The target is a DUF4259 domain-containing protein from Corynebacterium; the sequence shown may be a single domain of it.

Target sequence: MRSHPVHFPCLICTFMGTWDVGPFDNHAACEVLAAIRDGSFDLDTFKKSCVDSPIDVDDAGVIIALGALATTPENRLPAGISADDVKVLRTPQTRAWLRKKINTAMEPNSSLIYALWETTGELELWLRRTRAALP

The binder is a 117-residue nanobody, with starting sequence: EVQLVESGGGLVQPGGSLTLSCAASGFTVSNAIMAWYRQAPGKKRELVAFIPPDGTINYMDSVKGRFTISRDNAKNSVYLQMNSLRAEDTAVYYCAAYSLRLDGRSWGQGTLVTVSS

Predicted starting complex, target first:
Amino acid sequence: MRSHPVHFPCLICTFMGTWDVGPFDNHAACEVLAAIRDGSFDLDTFKKSCVDSPIDVDDAGVIIALGALATTPENRLPAGISADDVKVLRTPQTRAWLRKKINTAMEPNSSLIYALWETTGELELWLRRTRAALP
Amino acid sequence: EVQLVESGGGLVQPGGSLTLSCAASGFTVSNAIMAWYRQAPGKKRELVAFIPPDGTINYMDSVKGRFTISRDNAKNSVYLQMNSLRAEDTAVYYCAAYSLRLDGRSWGQGTLVTVSS
């Protein structure tokens, strides 16, 4: 089950899956892509809600997905995402913000997602794929 | 069935202390990354601290030196010792567990901490 609205709080585990090391291979990435497709994603609102450190897993997933979108050529964008949708991600200010946040997510002791990948033994592969998403 | 049960919240004056506890069942806390989150009314839930099985403990900047996360493997429990409490620490505190596989996150029901003069 890849995505569901949560009907009960926390005692019933919300499924927050990650199935591979790539920028779009997790539930948080899928959610932000869906929000971009339906027009409900607001970059400025997201930036204001982001805690600087330690970065939460969900925020890291969104940040890395946005970085990957910012570096994806327009003819290879995911289905339903237009060149206009990603234009704001490619401004110098947003690229700088994304680079800073992605680099923080890849630092030991600054990021919960780093600690998670460390425990799986896939850290180096995840780091390589995440560096490729730097805008 | 995975369960996380937080306790130890209450009303405390600024400068006071509380110890929060998280009793886990259905998994072994030493095999998971355990975390404390908090959520103040009308605010986004924020990561406070986490303790990996064999890694470095991490804290948000505003609680460093005041809060300590710890794990008791024999009791299958995690604790958050909170000292020098401030009004800004008022929130519902949640215990969370991440499995060693990337399957997801489990939450407790939360325990309310109120810091008021």

Numbering is sequential along each chain and follows no antibody scheme. The site on the target includes a largely nonpolar helical face (Leu112, Ala115, Leu116, Thr119), an acidic stretch (Asp56, Asp58, Asp59) beside Pro54 and Val57, and a loop around Thr18.

Each mutant is made from, and compared with, the best design so far, called the template. All structures and outcomes are computed predictions for the interface, not measurements.

## Mutant 1: Phe50Arg

Binder Phe50, in CDR2, rests against target Pro54, Ser111 and Leu112. The Phe50Arg mutant is predicted to be detrimental. Arginine keeps only Leu112, the binder shifts, and its framework Tyr37 loses a hydrogen bond to target Asp56. A flexible, charged side chain is probably a poor substitute for a ring on this mostly nonpolar patch.

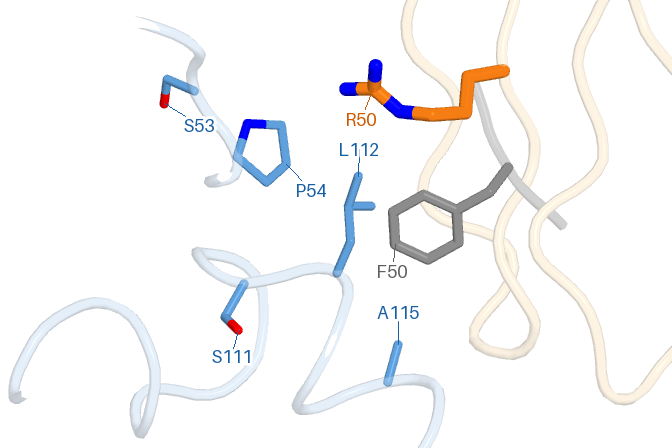
Phe50Arg, with the old side chain in gray, the new one in orange, and target residues including Pro54, Ser111 and Leu112 in blue. The close-ups each come from a single predicted structure, whose polar contacts are dashed; the text follows the consensus of the predictions, so the two can differ.

## Mutant 2: Leu100Pro

Binder Leu100, in CDR3, only grazes target Thr120. Leu100Pro leaves predicted affinity about unchanged, and the template stands. Proline brushes target Thr119 and Thr120, suggesting a peripheral position with little packing to lose.

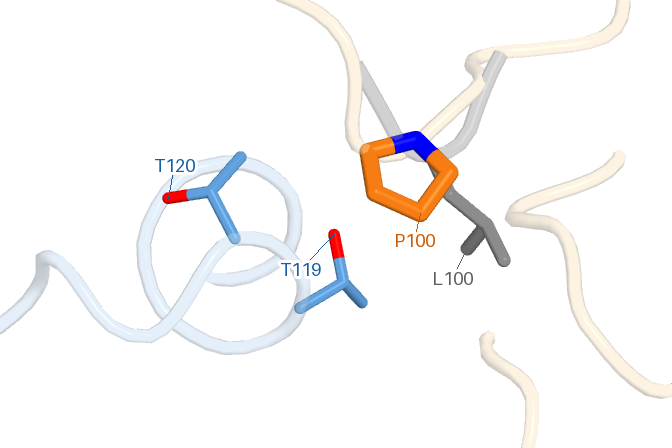
Leu100Pro with target Thr119 and Thr120.

## Mutant 3: Tyr98Thr + Arg105Leu

In the binder's CDR3, Tyr98 lies against target Val57, Leu112 and Leu116, while Arg105 forms salt bridges with target Asp56 and Asp58. In terms of modelled binding, Tyr98Thr + Arg105Leu is a step backward from the template. Threonine meets target Phe15 instead, and leucine scarcely reaches target Val57. Both the aromatic packing and the charge pairing disappear, so either replacement could be responsible.

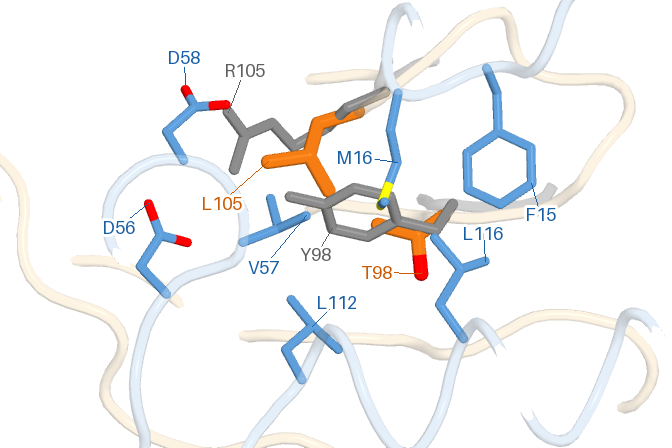
Tyr98Thr + Arg105Leu with target Phe15, Asp56, Val57, Asp58, Leu112 and Leu116.

## Mutant 4: Asp103Gly + Gly104Asp

Binder Asp103, in CDR3, skims target Phe15, Met16 and Gly17, and its neighbor Gly104 has no consistent partner. The computed effect of Asp103Gly + Gly104Asp is inconsequential, and the pair is not kept. The new glycine lightly touches target Met16, Gly17 and Thr18, while the relocated aspartate makes no lasting contact. The acidic group appears to contribute little at either position.

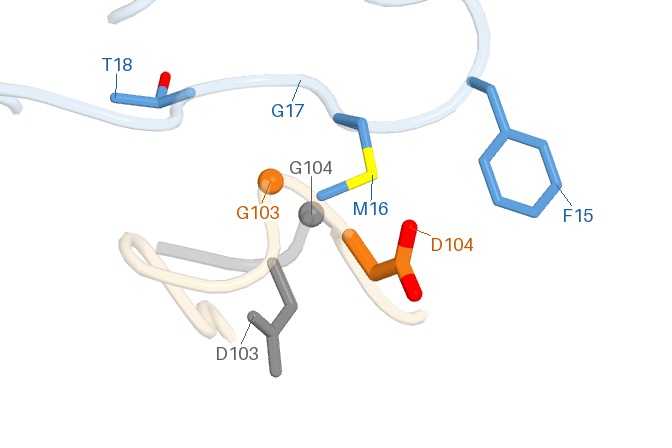
Asp103Gly + Gly104Asp with the target segment from Phe15 to Thr18.

## Mutant 5: Ile33Leu

Binder Ile33, in CDR1, sits on target Leu112, Ala115, Leu116 and Thr119. Ile33Leu keeps expected affinity about the same and is not adopted. Leucine retains all but Thr119, which binder Pro53 takes up, and binder Arg105 loses its bridge to target Asp56. An aliphatic side chain of equal size seems to cover the helix comparably.

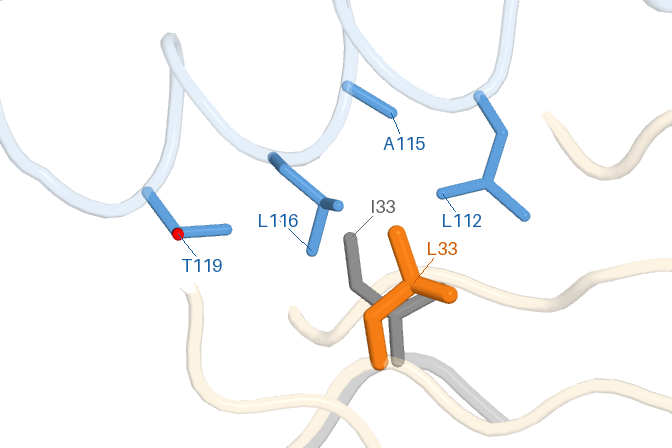
Ile33Leu with target Leu112, Ala115, Leu116 and Thr119.

## Mutant 6: Ile33Val

Ile33Val removes one carbon from the same binder side chain on the target helix. For predicted binding, this is neither a gain nor a loss, so the template keeps isoleucine. Valine holds target Ala115 and Leu116, and binder Pro53 again picks up target Thr119, which may offset the shorter reach.

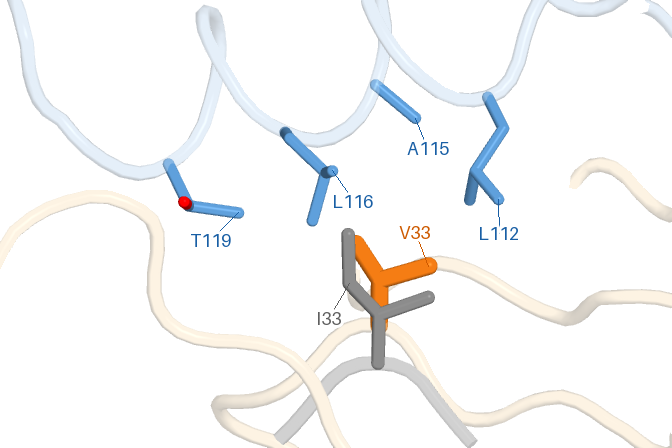
Ile33Val with target Leu112, Ala115, Leu116 and Thr119.

## Mutant 7: Tyr98Arg

Tyr98Arg puts a positive charge where the binder's ring meets target Val57, Leu112 and Leu116. The prediction for this mutant is unfavorable. Arginine gains a salt bridge to target Asp56 but gives up Leu112, and binder Thr56 stops packing against target Asn109. The added charge pair apparently does not repay the loss of a ring among nonpolar side chains.

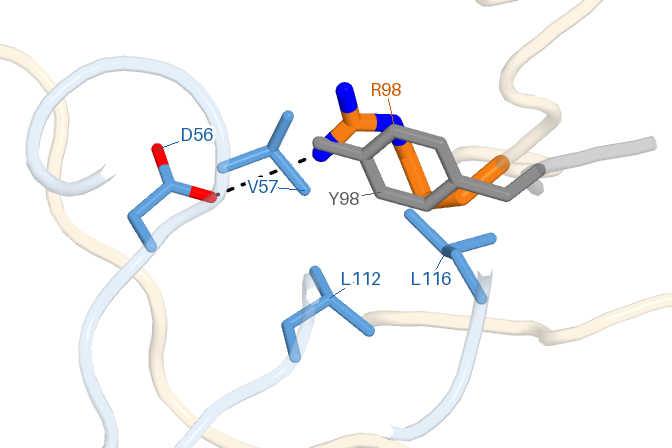
Tyr98Arg with target Asp56, Val57, Leu112 and Leu116.

## Mutant 8: Ile33Val + Arg101Gly

Binder Ile33 spans the target helix from Leu112 to Thr119, whereas Arg101, in CDR3, has no stable contact. Ile33Val + Arg101Gly raises predicted affinity and becomes the template. Valine rests on target Leu116, and glycine grazes target Leu116 and Thr119. Binder Pro52 and Pro53 settle against target Ala115 and Thr119, respectively, although binder Asp54 nears the like-charged target Glu118.

Because Ile33Val alone is neutral, the gain probably depends on Arg101Gly, by itself or together with valine. Glycine may let CDR3 fit the helix more closely.

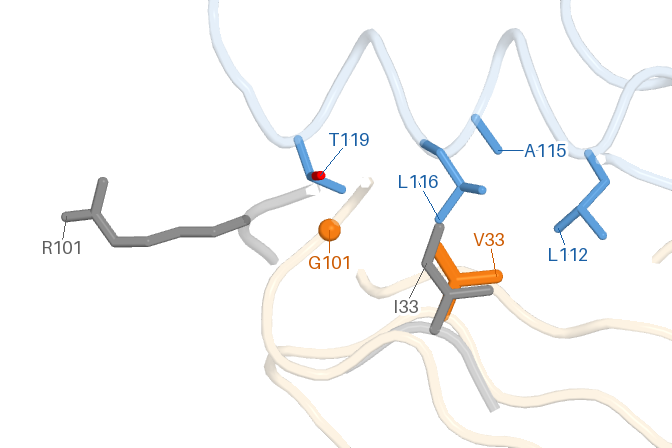
Ile33Val + Arg101Gly with target Leu112, Ala115, Leu116 and Thr119.

## Mutant 9: Leu102Thr

Binder Leu102, in CDR3, shares a backbone-to-backbone hydrogen bond with target Thr18 and nestles against target Thr18, Leu116 and Trp117. In modelled binding, Leu102Thr falls behind the template. Threonine loses these contacts and only brushes target Thr14. Leucine's nonpolar bulk likely holds the loop where the backbone bond can form.

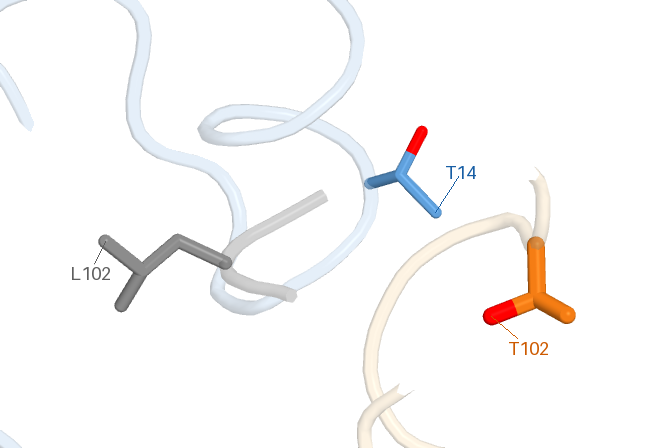
Leu102Thr with target Thr14, the old binder superimposed on the new pose.

## Mutant 10: Val33Met + Arg105Asn

Binder Val33 contacts target Leu116, and binder Arg105 pairs with target Asp56 and Asp58. The Val33Met + Arg105Asn mutant is computed to be strongly detrimental. The binder cannot be placed reliably, so no new contacts can be described. Crowding at the helix and loss of the positive charge are both plausible causes.

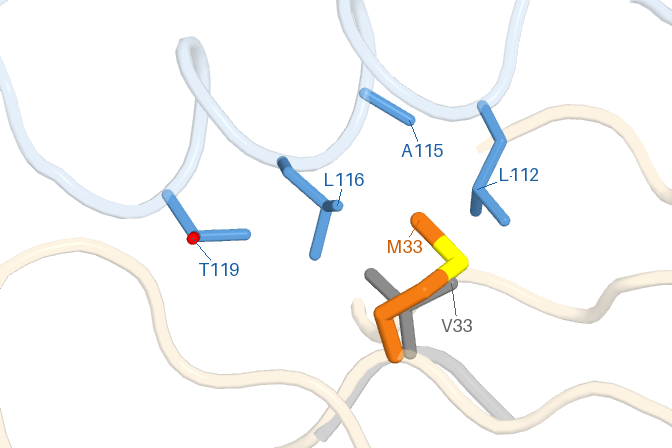
The Val33Met replacement with target Leu112, Ala115, Leu116 and Thr119.

## Mutant 11: Leu102Phe

Leu102Phe enlarges the binder side chain that lies against target Thr18, Leu116 and Trp117. The replacement lowers expected affinity. Phenylalanine finds no steady partner, and the backbone bond to target Thr18 is gone, though binder Val33 gains target Ala115. Taken with the threonine result, this suggests that the spot selects for leucine's size and shape as well as its hydrophobicity.

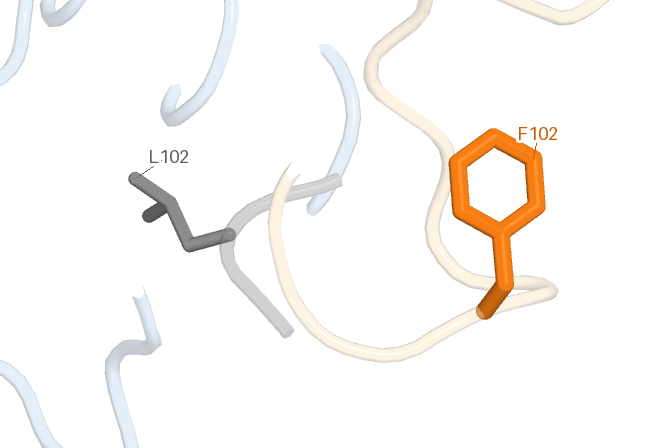
Leu102Phe, the old binder superimposed on the new pose, with no target residue near enough to draw.

## Mutant 12: Gly101Ile

Binder Gly101 makes only glancing contact with target Leu116 and Thr119. In terms of predicted binding, Gly101Ile is a step back from the template. Isoleucine does not engage the target, and neighboring binder Leu102 loses its hydrogen bond and packing with target Thr18, despite new contacts at binder Val33 and Thr56. As the arginine-bearing designs also trail the template, the loop may need glycine's small size or backbone freedom.

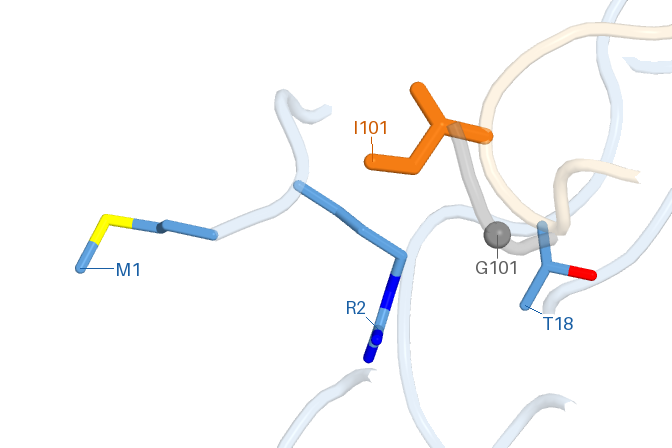
Gly101Ile with target Met1, Arg2 and Thr18, the old binder superimposed on the new pose.

## Mutant 13: Val33Tyr

Val33Tyr introduces an aromatic ring where the binder's valine touches target Leu116. This mutant is predicted to be severely detrimental, and no trustworthy arrangement of the complex emerges. Since valine, leucine and isoleucine are all tolerated here, tyrosine is probably too large to fit against the helix.

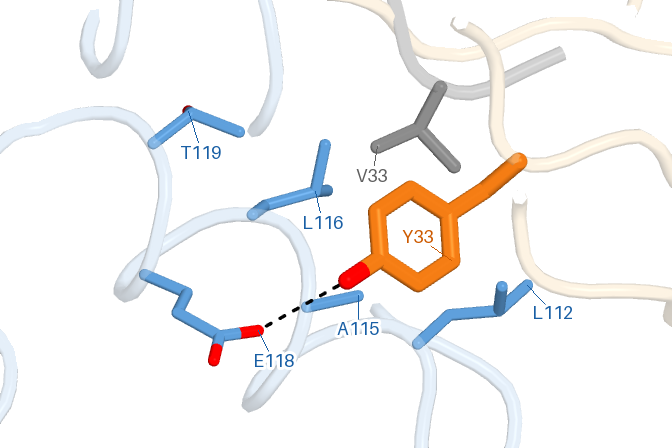
Val33Tyr with target Leu112, Ala115, Leu116, Glu118 and Thr119.

## Mutant 14: Asp103Gln + Arg105Lys

Binder Asp103 now skims target Arg2, Met16, Gly17 and Thr18, while binder Arg105 bridges target Asp56 and Asp58. Asp103Gln + Arg105Lys sharply lowers computed affinity. Glutamine has no persistent contact, and lysine pairs only with target Asp58. Binder Leu102 also loses its bond to target Thr18 and its packing against target Leu116. Lysine's amine may be unable to span both aspartates as arginine's broad guanidinium group does, but the glutamine could share the blame.

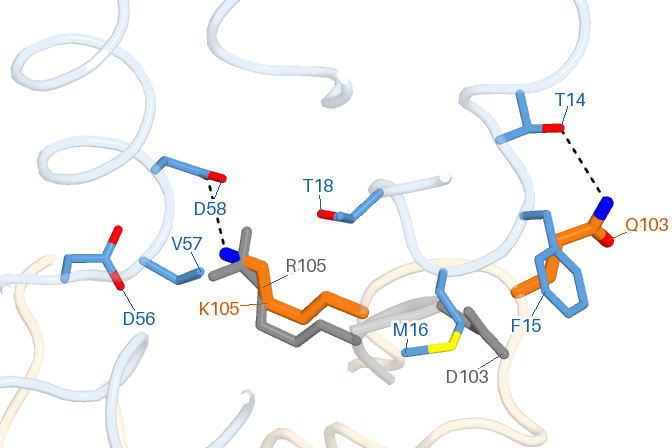
Asp103Gln + Arg105Lys with target Met16, Thr18, Asp56 and Asp58.

## Mutant 15: Tyr98Phe

Tyr98Phe removes the hydroxyl from the binder ring that lies on target Val57, Leu112 and Leu116. In modelled binding, it is an improvement over the template and is carried forward. Phenylalanine keeps the same partners. Elsewhere, binder Lys44 gains a hydrogen bond to the backbone of target Ser49, while binder Leu47 and Phe50 lose target Asp56 and Pro54, respectively. The contacts do not clearly explain the gain, though a wholly nonpolar ring may better suit these surroundings.

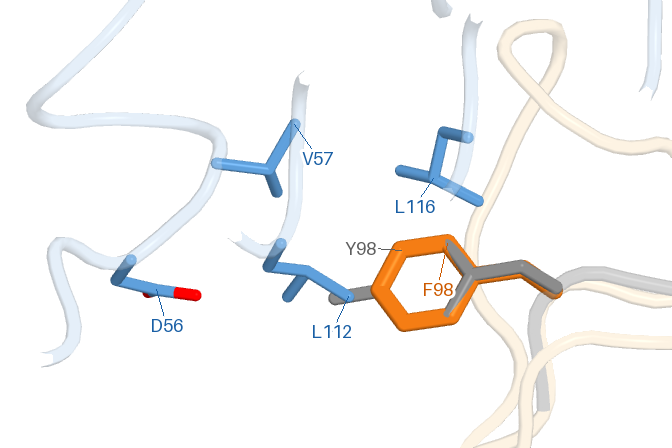
Tyr98Phe with target Asp56, Val57, Leu112 and Leu116.

## Mutant 16: Arg105Ser

Arg105Ser puts a short, neutral side chain in place of the binder arginine paired with target Asp56 and Asp58. The computed effect is strongly detrimental. Serine touches target Met16, both salt bridges vanish, and the binder shifts, its Leu102 losing packing against target Thr18 and Leu116. This single replacement suggests that arginine both complements the acidic stretch and positions CDR3.

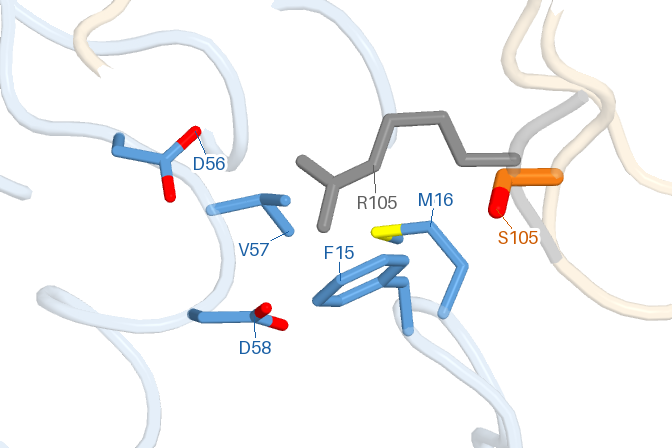
Arg105Ser with target Phe15, Met16, Asp56, Val57 and Asp58.

## Mutant 17: Phe50Tyr + Leu102Phe

In this template, binder Phe50 contacts target Ser111 and Leu112, and binder Leu102 engages target Thr18, Leu116 and Trp117. Phe50Tyr + Leu102Phe reduces predicted affinity. Tyrosine lies on target Pro54 and Leu112 and hydrogen-bonds to the Ser111 backbone. However, binder Phe102 again has no stable contact, and binder Arg105 loses target Asp56. Leu102Phe, unfavorable alone in an earlier template, is the likelier cause; the effect of tyrosine itself is unresolved.

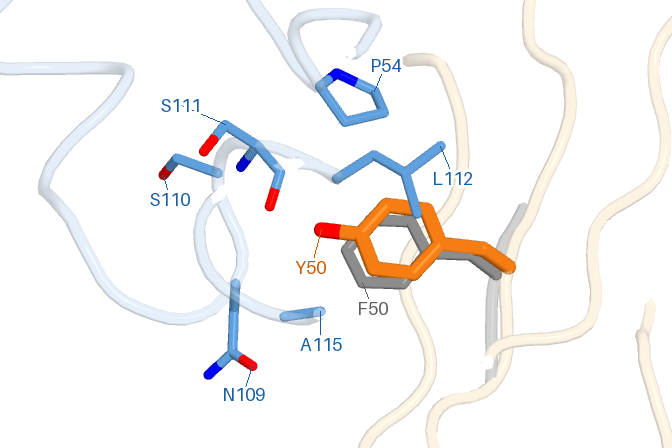
The Phe50Tyr replacement with target Pro54, Ser111 and Leu112.

## Mutant 18: Pro53Val

Binder Pro53, in CDR2, leans on target Thr119. In terms of expected binding, Pro53Val improves on the template and is kept. Valine only grazes Thr119, and binder Pro52 leaves target Ala115, but binder Leu47 and Phe50 regain target Asp56 and Pro54. Binder Asp54 is also no longer close to target Glu118. Replacing the rigid proline may let CDR2 relax and ease that repulsion.

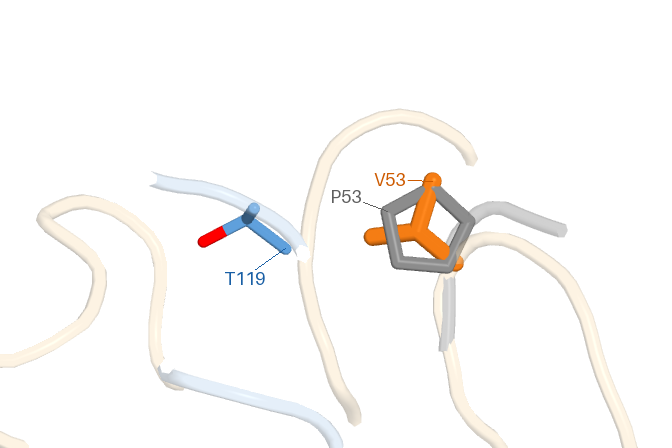
Pro53Val with target Thr119.

## The resulting design

The best design is mutant 18, which carries Ile33Val + Pro53Val + Tyr98Phe + Arg101Gly and is predicted to bind far better than the starting nanobody.

Final sequence: EVQLVESGGGLVQPGGSLTLSCAASGFTVSNAVMAWYRQAPGKKRELVAFIPVDGTINYMDSVKGRFTISRDNAKNSVYLQMNSLRAEDTAVYYCAAFSLGLDGRSWGQGTLVTVSS

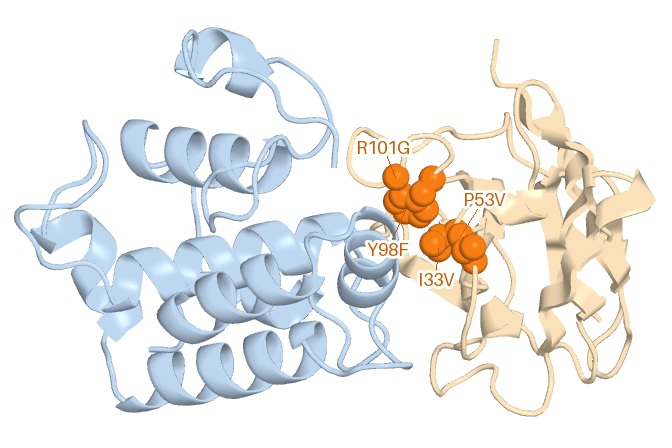
The whole final complex, with the target in pale blue, the binder in pale orange, and side chains that differ from the start as orange spheres.

The predictions favor a binder anchored through CDR3. A nonpolar ring at position 98 covers target Val57, Leu112 and Leu116. Leucine at 102 fits against target Leu116 and Trp117 while its backbone bonds to target Thr18, and arginine at 105 pairs with target Asp56 and Asp58.

Around these anchors, they favor a modest aliphatic side chain at binder position 33 and an aromatic ring at 50, both facing the target helix. Framework Tyr37, Lys44 and Leu47 meet the acidic stretch, and binder Thr56 and Asn58 meet target Asn109, although no mutant tests these positions. Glycine at binder position 101 and valine at 53 are preferred despite little direct contact, probably for the loop shapes they permit.

The predictions disfavor arginine in place of the binder's rings at 50 and 98, tyrosine at 33, bulk at 101, a smaller polar or larger aromatic residue at 102, and loss of the arginine at 105.